# Mutating a nanobody against an integrase DNA-binding domain

The target is an integrase DNA-binding domain-containing protein from Enterobacterales.

Target sequence: MALSDTAVRRAKATGKSYTLPDDTGLSLAVAPKGGKSWHFRYYWCGKQKRMSLGQYPEMTLREARQARDQASALLAQGSIRAEFPQRGLLFGAAI

Starting nanobody, numbered sequentially along the chain: QVQLVESGGGLVQAGGSLRLSCAASGFTVRIFNMHWYRQAPGKEREWVAAILGGGSRTHYADSVKGRFTISRDNAKNTVYLQMNSLKPEDTAVYYCNVHLDTDDGSSLAYWGQGTQVTVSS

Here is the predicted structure of the unmutated complex.
């Protein structure tokens, strides 16, 4: 079942990490203290991978869905992309 | 169709300036982390600068800090690299890319074709 703006806003800290799924690989990850981030699960070269798209409330549900769709479009053209090691966490998916 | 097209490279004397452009289509540059890399002949590609999605936070390699400025024009869906006080060591092909960072410590990137910058002494 897809998320609503209300469900995203009302998601609470529980002392443990949990996720609320949206559609097409997007989910809201809720940290133990209540921080909310957008995750996108996808497949690359037969392996399931996950990226962070940004943080709620700076990135709204609508914007997270847009980011998921655009990330999917980039991956669909990905036969010319190379996987490479990250250079520190400075370049993580901060939106 | 996703594309990244770099332009603005050329030949410039040391101490001069150039502005590179990276025009994007097929995705919104405001949302994603955008980077510049460069590759000199016989060397590995090296990271130059980043502008983070969702805001205006920027980061630079030590070798260019204070001389280069990355910026973004969301209306034109374009990222820029303003290069001032250029040195012969800045001679390289400059690439823009969009990063897709994963939680396994790796990144996927979609790369532009590159634009040549040559700095003569």
């Amino acid at each position: 079942m897809a998320l609503s703006d209300t469900a995203v806003r009302r998601a609470k800290a529980t002392g443990k990490s949990y996720t609320l799924p949206d559609d097409t690989g997007l989910s809201l990850a809720v940290a133990p203290k209540g921080g909310k981030s957008w995750h996108f699960r996808y497949y690359w070269c037969g392996k399931q991978k996950r990226m962070s798209l940004g943080q709620y409330p700076e990135m709204t549900l609508r914007e997270a869905r847009q980011a998921r769709d655009q990330a999917s479009a980039l991956l669909a053209q990905g036969s010319i992309r190379a996987e490479f090691p990250q250079r520190g966490l400075l370049f993580g998916a901060a939106i | 169709q996703v594309q990244l097209v770099e332009s603005g490279g050329g030949l410039v004397q040391a101490g001069g300036s150039l502005r590179l452009s990276c025009a994007a289509s097929g995705f919104t540059v405001r949302i994603f982390n955008m980077h510049w890399y460069r590759q000199a002949p016989g060397k590995e590609r090296e990271w130059v600068a980043a502008i983070l999605g969702g805001g205006s936070r920027t980061h630079y390699a030590d070798s260019v800090k204070g001389r280069f400025t990355i910026s973004r024009d969301n209306a034109k869906n374009t990222v820029y690299l303003q290069m001032n006080s250029l040195k012969p060591e800045d001679t390289a092909v400059y690439y823009c890319n969009v990063h897709l960072d994963t939680d396994d410590g790796s990144s996927l990137a979609y790369w532009g074709q590159g634009t040549q910058v040559t700095v003569s002494s």

All structures and outcomes here are computed predictions, and none has been confirmed by experiment.

## CDR3 and its surroundings

Trial 1. The reference, meaning the best design so far, begins as the starting nanobody. Its CDR3 rests H99 on target F84, while T102 touches target Y42 and K49 and makes a backbone hydrogen bond to Q86. What do H99->E and T102->F do together?

Result: The calculation favors the pair, which becomes the reference. E99 keeps the F84 contact, and F102 lies against target K49 and M51. The ring may cover these long side chains well, but neither mutation is tested alone.

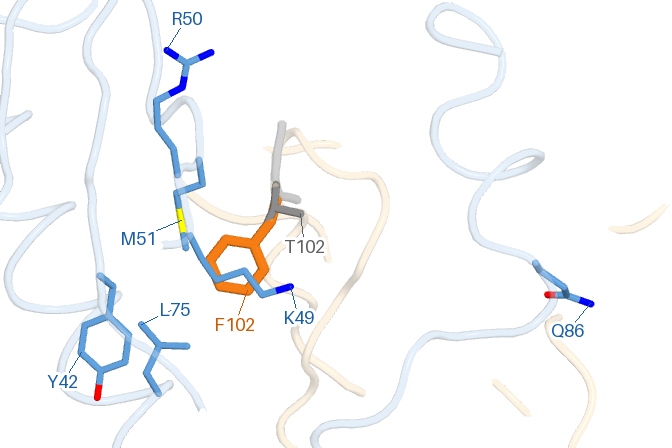
T102->F beside target Y42, K49 and M51, with the old side chain gray, the new one orange and target residues blue. Here and below, any dashes link polar atoms that lie close in one sampled model; the text follows the consensus of the predictions, so the two can differ.

Trial 2. Binder A50 in CDR2 has no stable contact, and D101 in CDR3 only grazes target M51. How do A50->L and D101->W fare?

Result: They are expected to reduce affinity and are dropped. L50 makes no lasting contact either, and W101 reaches I95 at the target's C-terminus. The contacts do not explain the loss.

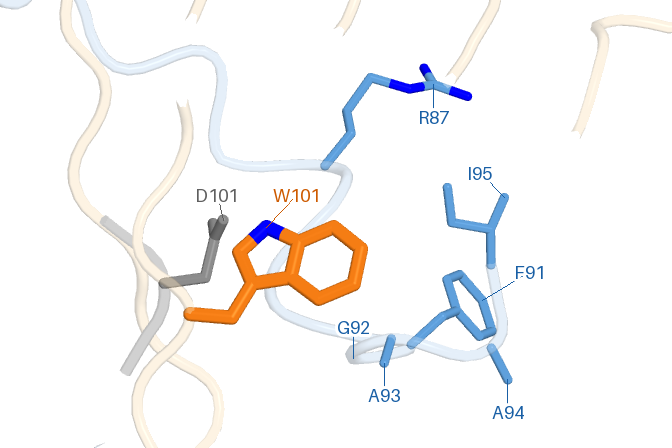
D101->W with target R87, F91 and I95.

Trial 3. In the reference, CDR3's L108 leans on target W44 and R81. What follows from L108->F?

Result: Affinity is expected to rise, and the reference now carries F108. The ring meets target L75, G78, S79 and F84, while binder L100 gains contact with target A71. A broad, flat side chain probably fits the end of this helix better than leucine.

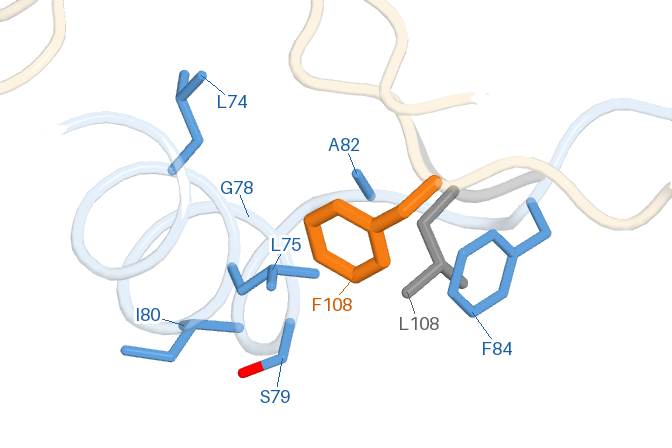
L108->F among target L75, G78, S79 and F84.

## CDR1 and the target helix

Trial 4. Binder I31 in CDR1 touches only target A67, and A109 in CDR3 now has no stable partner. What is the effect of I31->F with A109->H?

Result: This pair is favored by the calculation and joins the reference. F31 spreads across target M59, E63, Q66, A67 and Q70, and binder R30 regains its salt bridge to E63. H109 stays out of contact, so the wider helix coverage is the likelier cause, though it is not isolated.

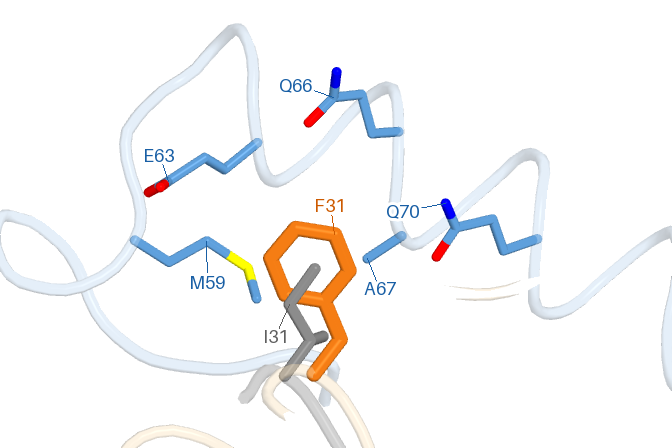
I31->F with target M59, E63, Q66, A67 and Q70.

Trial 5. The neighboring binder residue, F32, sits on target A67, Q70, A71 and L74. What happens with F32->P?

Result: The calculation strongly disfavors it, and F32 stays. Proline hardly reaches Q70, the binder shifts, and R30 and F31 both lose target E63. Removing the ring and constraining the backbone probably unseats much of CDR1.

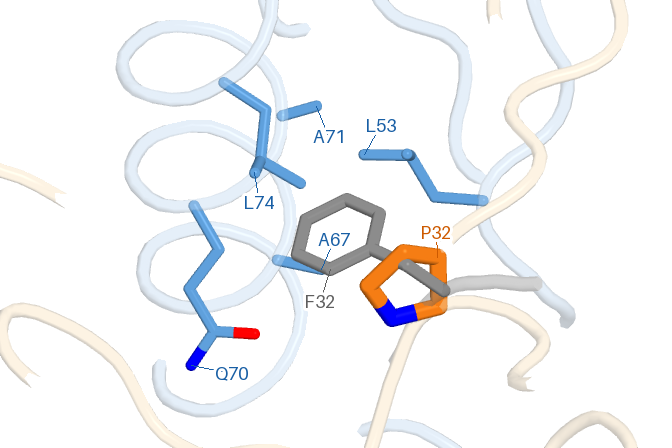
F32->P beside target A67, Q70, A71 and L74.

## The CDR3 tip and the target strands

Trial 6. Binder D103 pairs backbone to backbone with target R50 and also forms a salt bridge to it. How does D103->W compare?

Result: Predicted affinity is about the same, so the reference stands. W103 keeps the backbone bond, contacts target H39, R50 and M51, and hydrogen bonds to S52. These additions may offset the lost salt bridge.

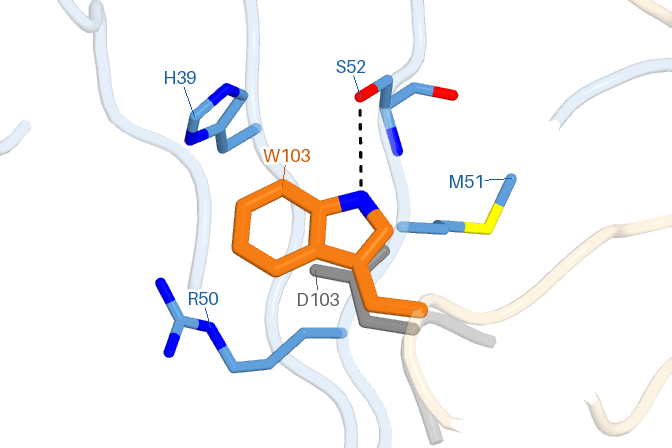
D103->W with target H39, R50, M51 and S52.

Trial 7. Binder F102 lies against target K49, M51 and L75, while H109 has no regular partner. What comes of F102->Y and H109->N?

Result: The pair is disfavored by the calculation and set aside. Y102 hydrogen bonds to target Y42 but leaves L75, and N109 just brushes target R87. The hydroxyl may not repay the lost nonpolar contact, although either mutation could be responsible.

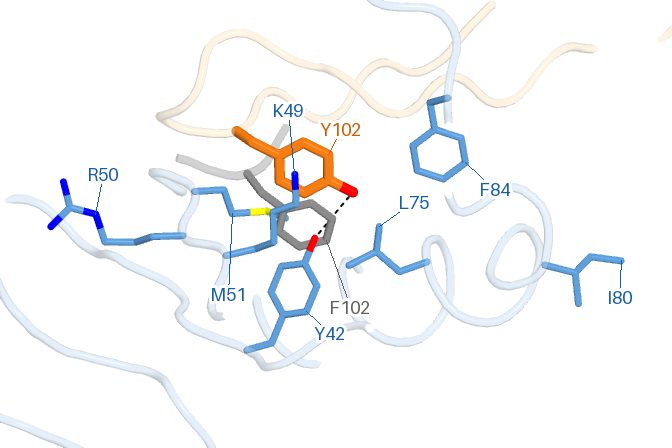
F102->Y among target Y42, K49, M51 and L75.

Trial 8. CDR1's T28 hydrogen bonds to target Q70 through both backbone and side chain. What if T28->P accompanies F102->L, which replaces the ring on target K49, M51 and L75?

Result: A large reduction in affinity is expected, and the reference is kept. The binder cannot be placed reliably, so new contacts are unknown. Proline lacks both the backbone NH and the hydroxyl of threonine, a plausible cost, but L102 may contribute.

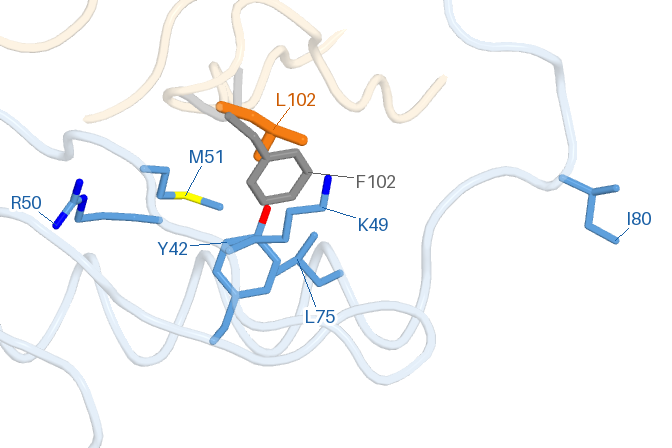
F102->L with target Y42, K49, M51 and L75.

## The loops along the helix and beyond it

Trial 9. Binder F31 covers target M59 and the helix from E63 to Q70, while F108 contacts target L74, L75 and G78. What do F31->Y and F108->P bring?

Result: Both are discarded, as the calculation strongly disfavors the combination. Y31 keeps the old contacts and adds a hydrogen bond to target Q66. P108 touches only target W44, and binder Y110 loses its hydrogen bond to target Q77, so suspicion falls on the proline.

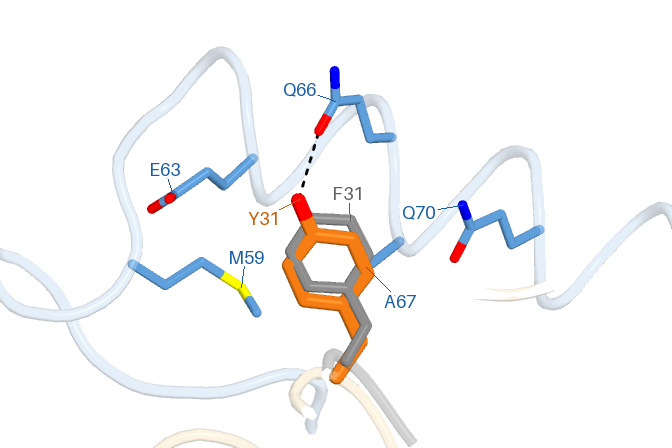
F31->Y with target M59, E63, Q66, A67 and Q70.

Trial 10. Binder T28 hydrogen bonds to target Q70, and CDR3's S107 now lacks a stable contact. How do T28->S and S107->W turn out?

Result: The calculation is essentially indifferent, and the reference is unchanged. Serine preserves the Q70 bonds, suggesting that threonine's methyl group is dispensable. W107 reaches target Q86 and R87, while binder Y110 loses target L74, with no evident net gain.

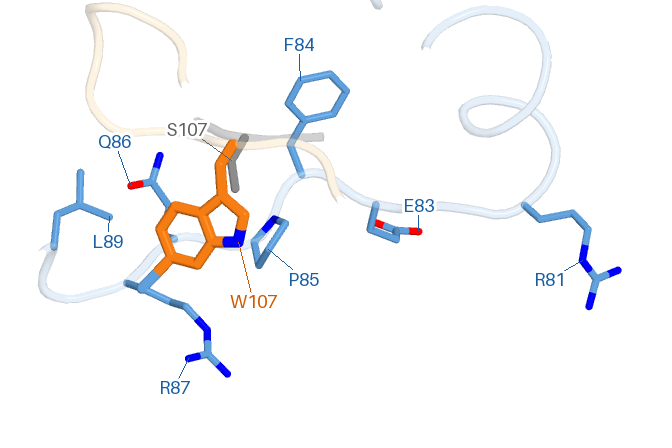
S107->W near target Q86 and R87.

Trial 11. CDR2's L52 touches F91 in a target loop, and F108 sits on target L74, L75 and G78. What is predicted for L52->I with F108->P?

Result: Lower affinity is expected, so neither is retained. The binder moves, I52 loses F91, and P108 contacts target W44 and L75. Proline probably replaces the ring poorly, though I52 may share the cost.

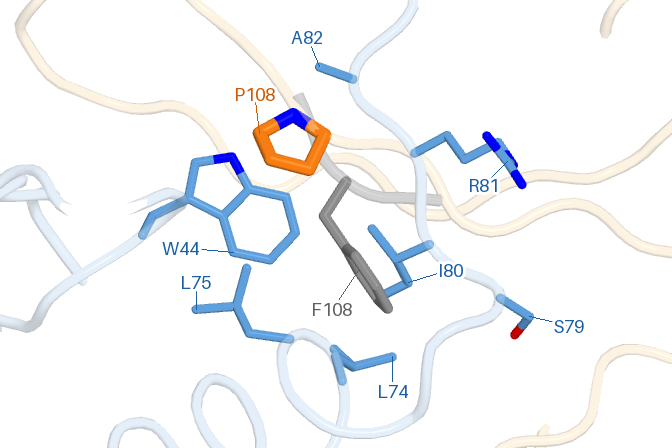
F108->P with target W44, L74 and L75.

Trial 12. Two CDR3 rings meet at target L75, with F102 also touching K49 and M51, and F108 also touching L74 and G78. What about F102->V with F108->L?

Result: The calculation disfavors this by a wide margin, and both rings stay. V102 retains only K49, and L108 scarcely reaches L75. As the binder shifts, its V98 loses target L74 and its L100 loses target A71, suggesting that the disruption spreads through the nonpolar core.

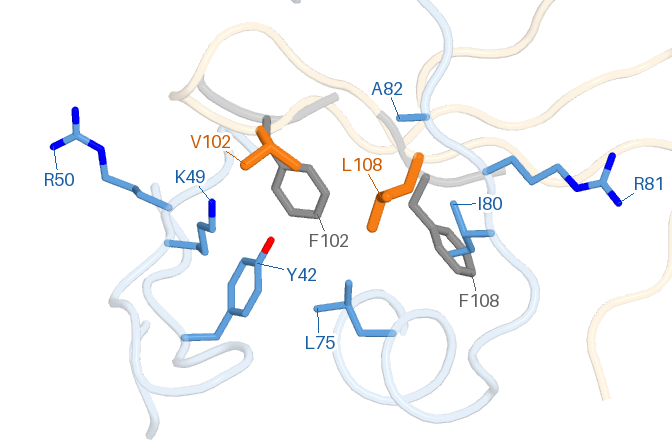
F102->V and F108->L with target Y42, K49, L75 and I80.

Trial 13. Binder L52 touches target F91, and D103 holds target R50 by a backbone bond and a salt bridge. Where do L52->V and D103->Y lead?

Result: Little change in affinity is expected, and the reference remains. V52 has only marginal contact with F91. Y103 keeps the backbone bond, lies along target R50 to S52 and hydrogen bonds to H39. Like tryptophan, it seems to trade the salt bridge for other contacts.

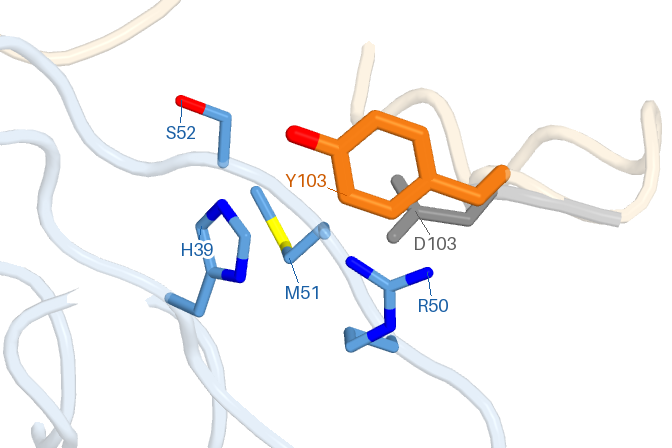
D103->Y with target H39, R50, M51 and S52.

Trial 14. Binder F31 rests on target M59, E63, Q66, A67 and Q70. What does F31->Y do alone?

Result: The calculation shows no real preference, so F31 is kept. Tyrosine covers the same surface, and its hydrogen bond to Q66 may merely replace one to water. This points to F108->P as the main cause of the predicted loss in trial 9.

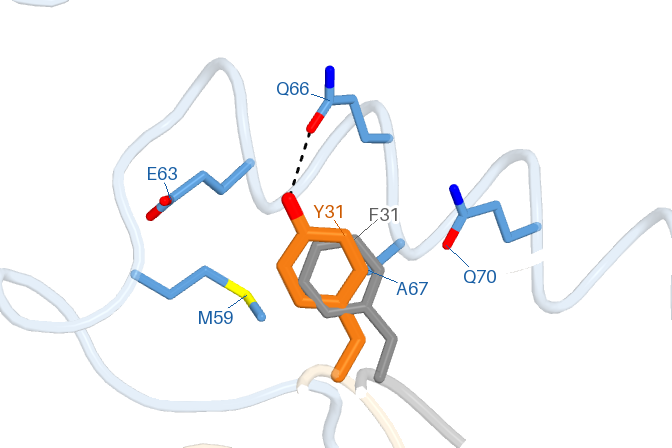
F31->Y beside target M59, E63, Q66, A67 and Q70.

Trial 15. Binder F108 contacts target L74, L75 and G78. What is the effect of F108->L by itself?

Result: Affinity is expected to fall sharply, and F108 remains. Leucine moves to target W44 and P85 as the binder shifts. Binder V98 loses target L74, and Y110 swaps its hydrogen bond to target Q77 for bonds to the target backbone. As in trial 3, nonpolar character alone appears insufficient here.

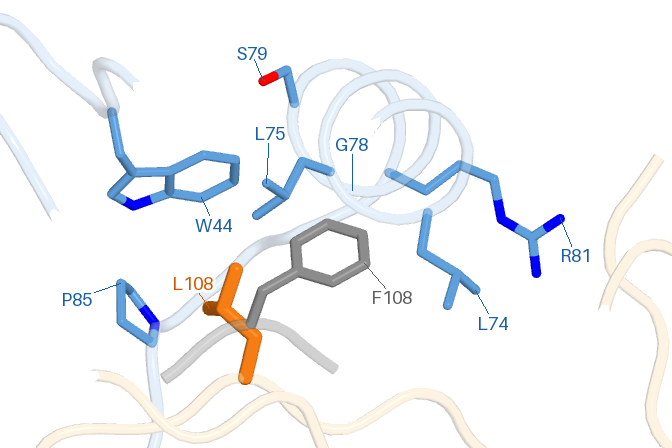
F108->L among target W44, L74, L75, G78 and P85.

Trial 16. CDR2's R57 has no lasting contact, while F108 rests on target L74, L75 and G78. How do R57->F and F108->R compare with the reference?

Result: They are disfavored by the calculation and not carried forward. F57 finds no partner, R108 touches only target W44, and in the altered pose binder F27 loses target L74. A flexible, charged side chain probably suits this patch poorly, though F57 is not tested separately.

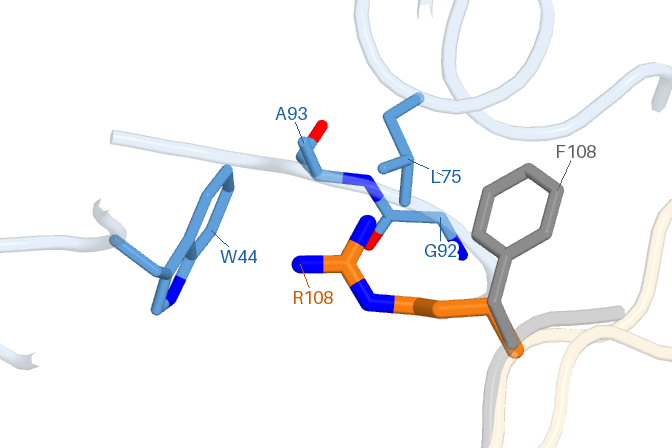
F108->R with target W44 and L75, the old binder overlaid on the new pose.

## CDR2 and CDR3 at the strand edge

Trial 17. CDR2's G53 makes no stable contact, and F102 lies on target K49, M51 and L75. What follows from G53->K with F102->D?

Result: The pair is expected to enhance affinity and becomes the reference. The binder shifts, and K53 hydrogen bonds to the backbone of target S52. D102 forms a salt bridge with target K49 and hydrogen bonds to Y42 and the R50 backbone, while binder D103 gains bonds to S52. This polar network plausibly outweighs the lost contacts of binder A50 and L52 with target F91, but the credit cannot be divided.

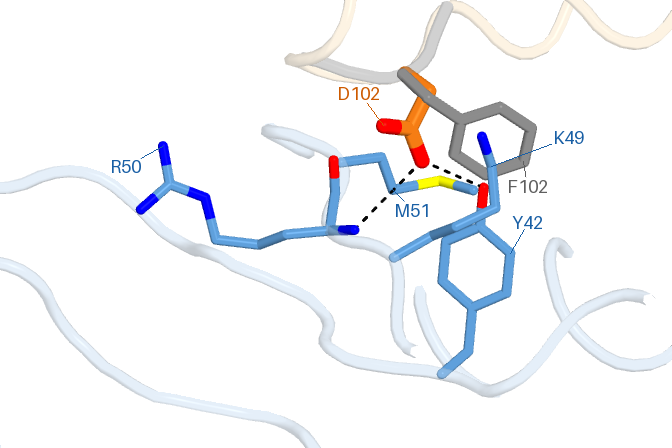
F102->D with target Y42, K49, R50 and M51, the old binder overlaid on the new pose.

Trial 18. CDR3's L100 nestles among target M51, A71, L74 and L75, and D102 engages target Y42, K49 and R50. What happens with L100->K and D102->L?

Result: The calculation strongly disfavors them, leaving the reference in place. K100 keeps M51 and bonds to the target's S52 backbone but abandons the helix, while L102 touches target M51 and I80. The binder shifts, and its K53 and D103 lose their bonds to the S52 backbone. Weakening the nonpolar core and the polar network at once probably explains the drop.

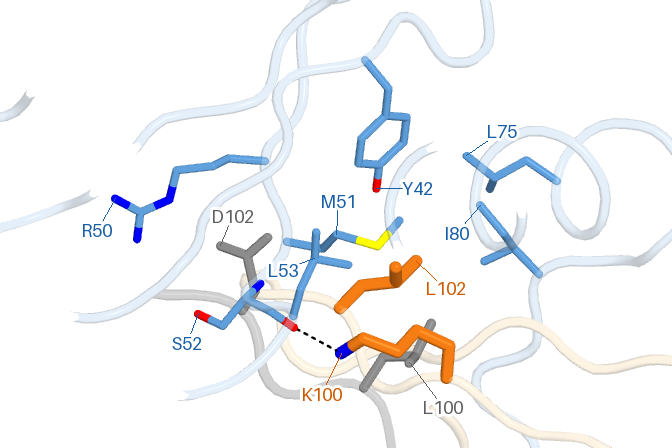
L100->K and D102->L with target Y42, M51, S52, L75 and I80.

## What this target wants from a binder

The best design comes from trial 17 and carries I31->F, G53->K, H99->E, T102->D, L108->F and A109->H. The calculation favors it far above the start and models its interface with confidence.

Final sequence: QVQLVESGGGLVQAGGSLRLSCAASGFTVRFFNMHWYRQAPGKEREWVAAILKGGSRTHYADSVKGRFTISRDNAKNTVYLQMNSLKPEDTAVYYCNVELDDDDGSSFHYWGQGTQVTVSS

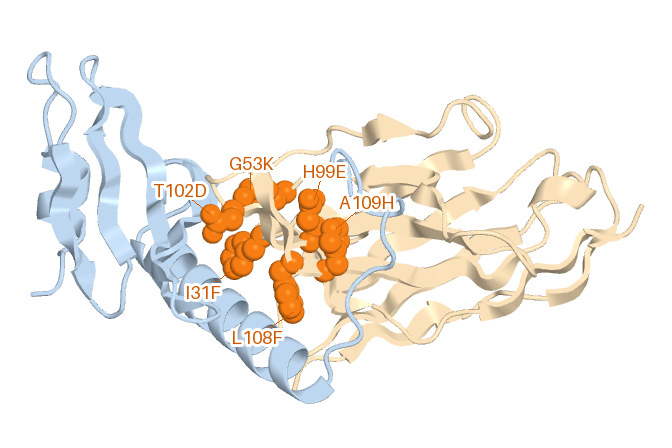
The final complex, with the target pale blue, the binder pale orange and side chains that differ from the start as orange spheres.

Along the target helix, the predictions favor aromatic rings at binder positions 31 and 32, a hydroxyl side chain at 28 for target Q70, and R30 opposite target E63. Around target L74 and L75, the model places binder V2, F27, V98, L100 and Y110. Phenylalanine is the preferred residue tried at 108, where it finally contacts target W44 and L75.

At the target's K49 to S52 strand, the predictions favor polar partners, with binder D102 and K53 together surpassing F102 and G53. Position 103 keeps its backbone pairing with target R50 as aspartate, tryptophan or tyrosine.

The calculations argue against proline at binder position 32 and leucine at 108. With less certainty, since these mutations came in pairs, they also discourage proline at 28, lysine at 100, leucine or valine at 102, and proline or arginine at 108. Bulky additions reaching toward the target's C-terminal stretch bring no predicted gain in the pairs tried.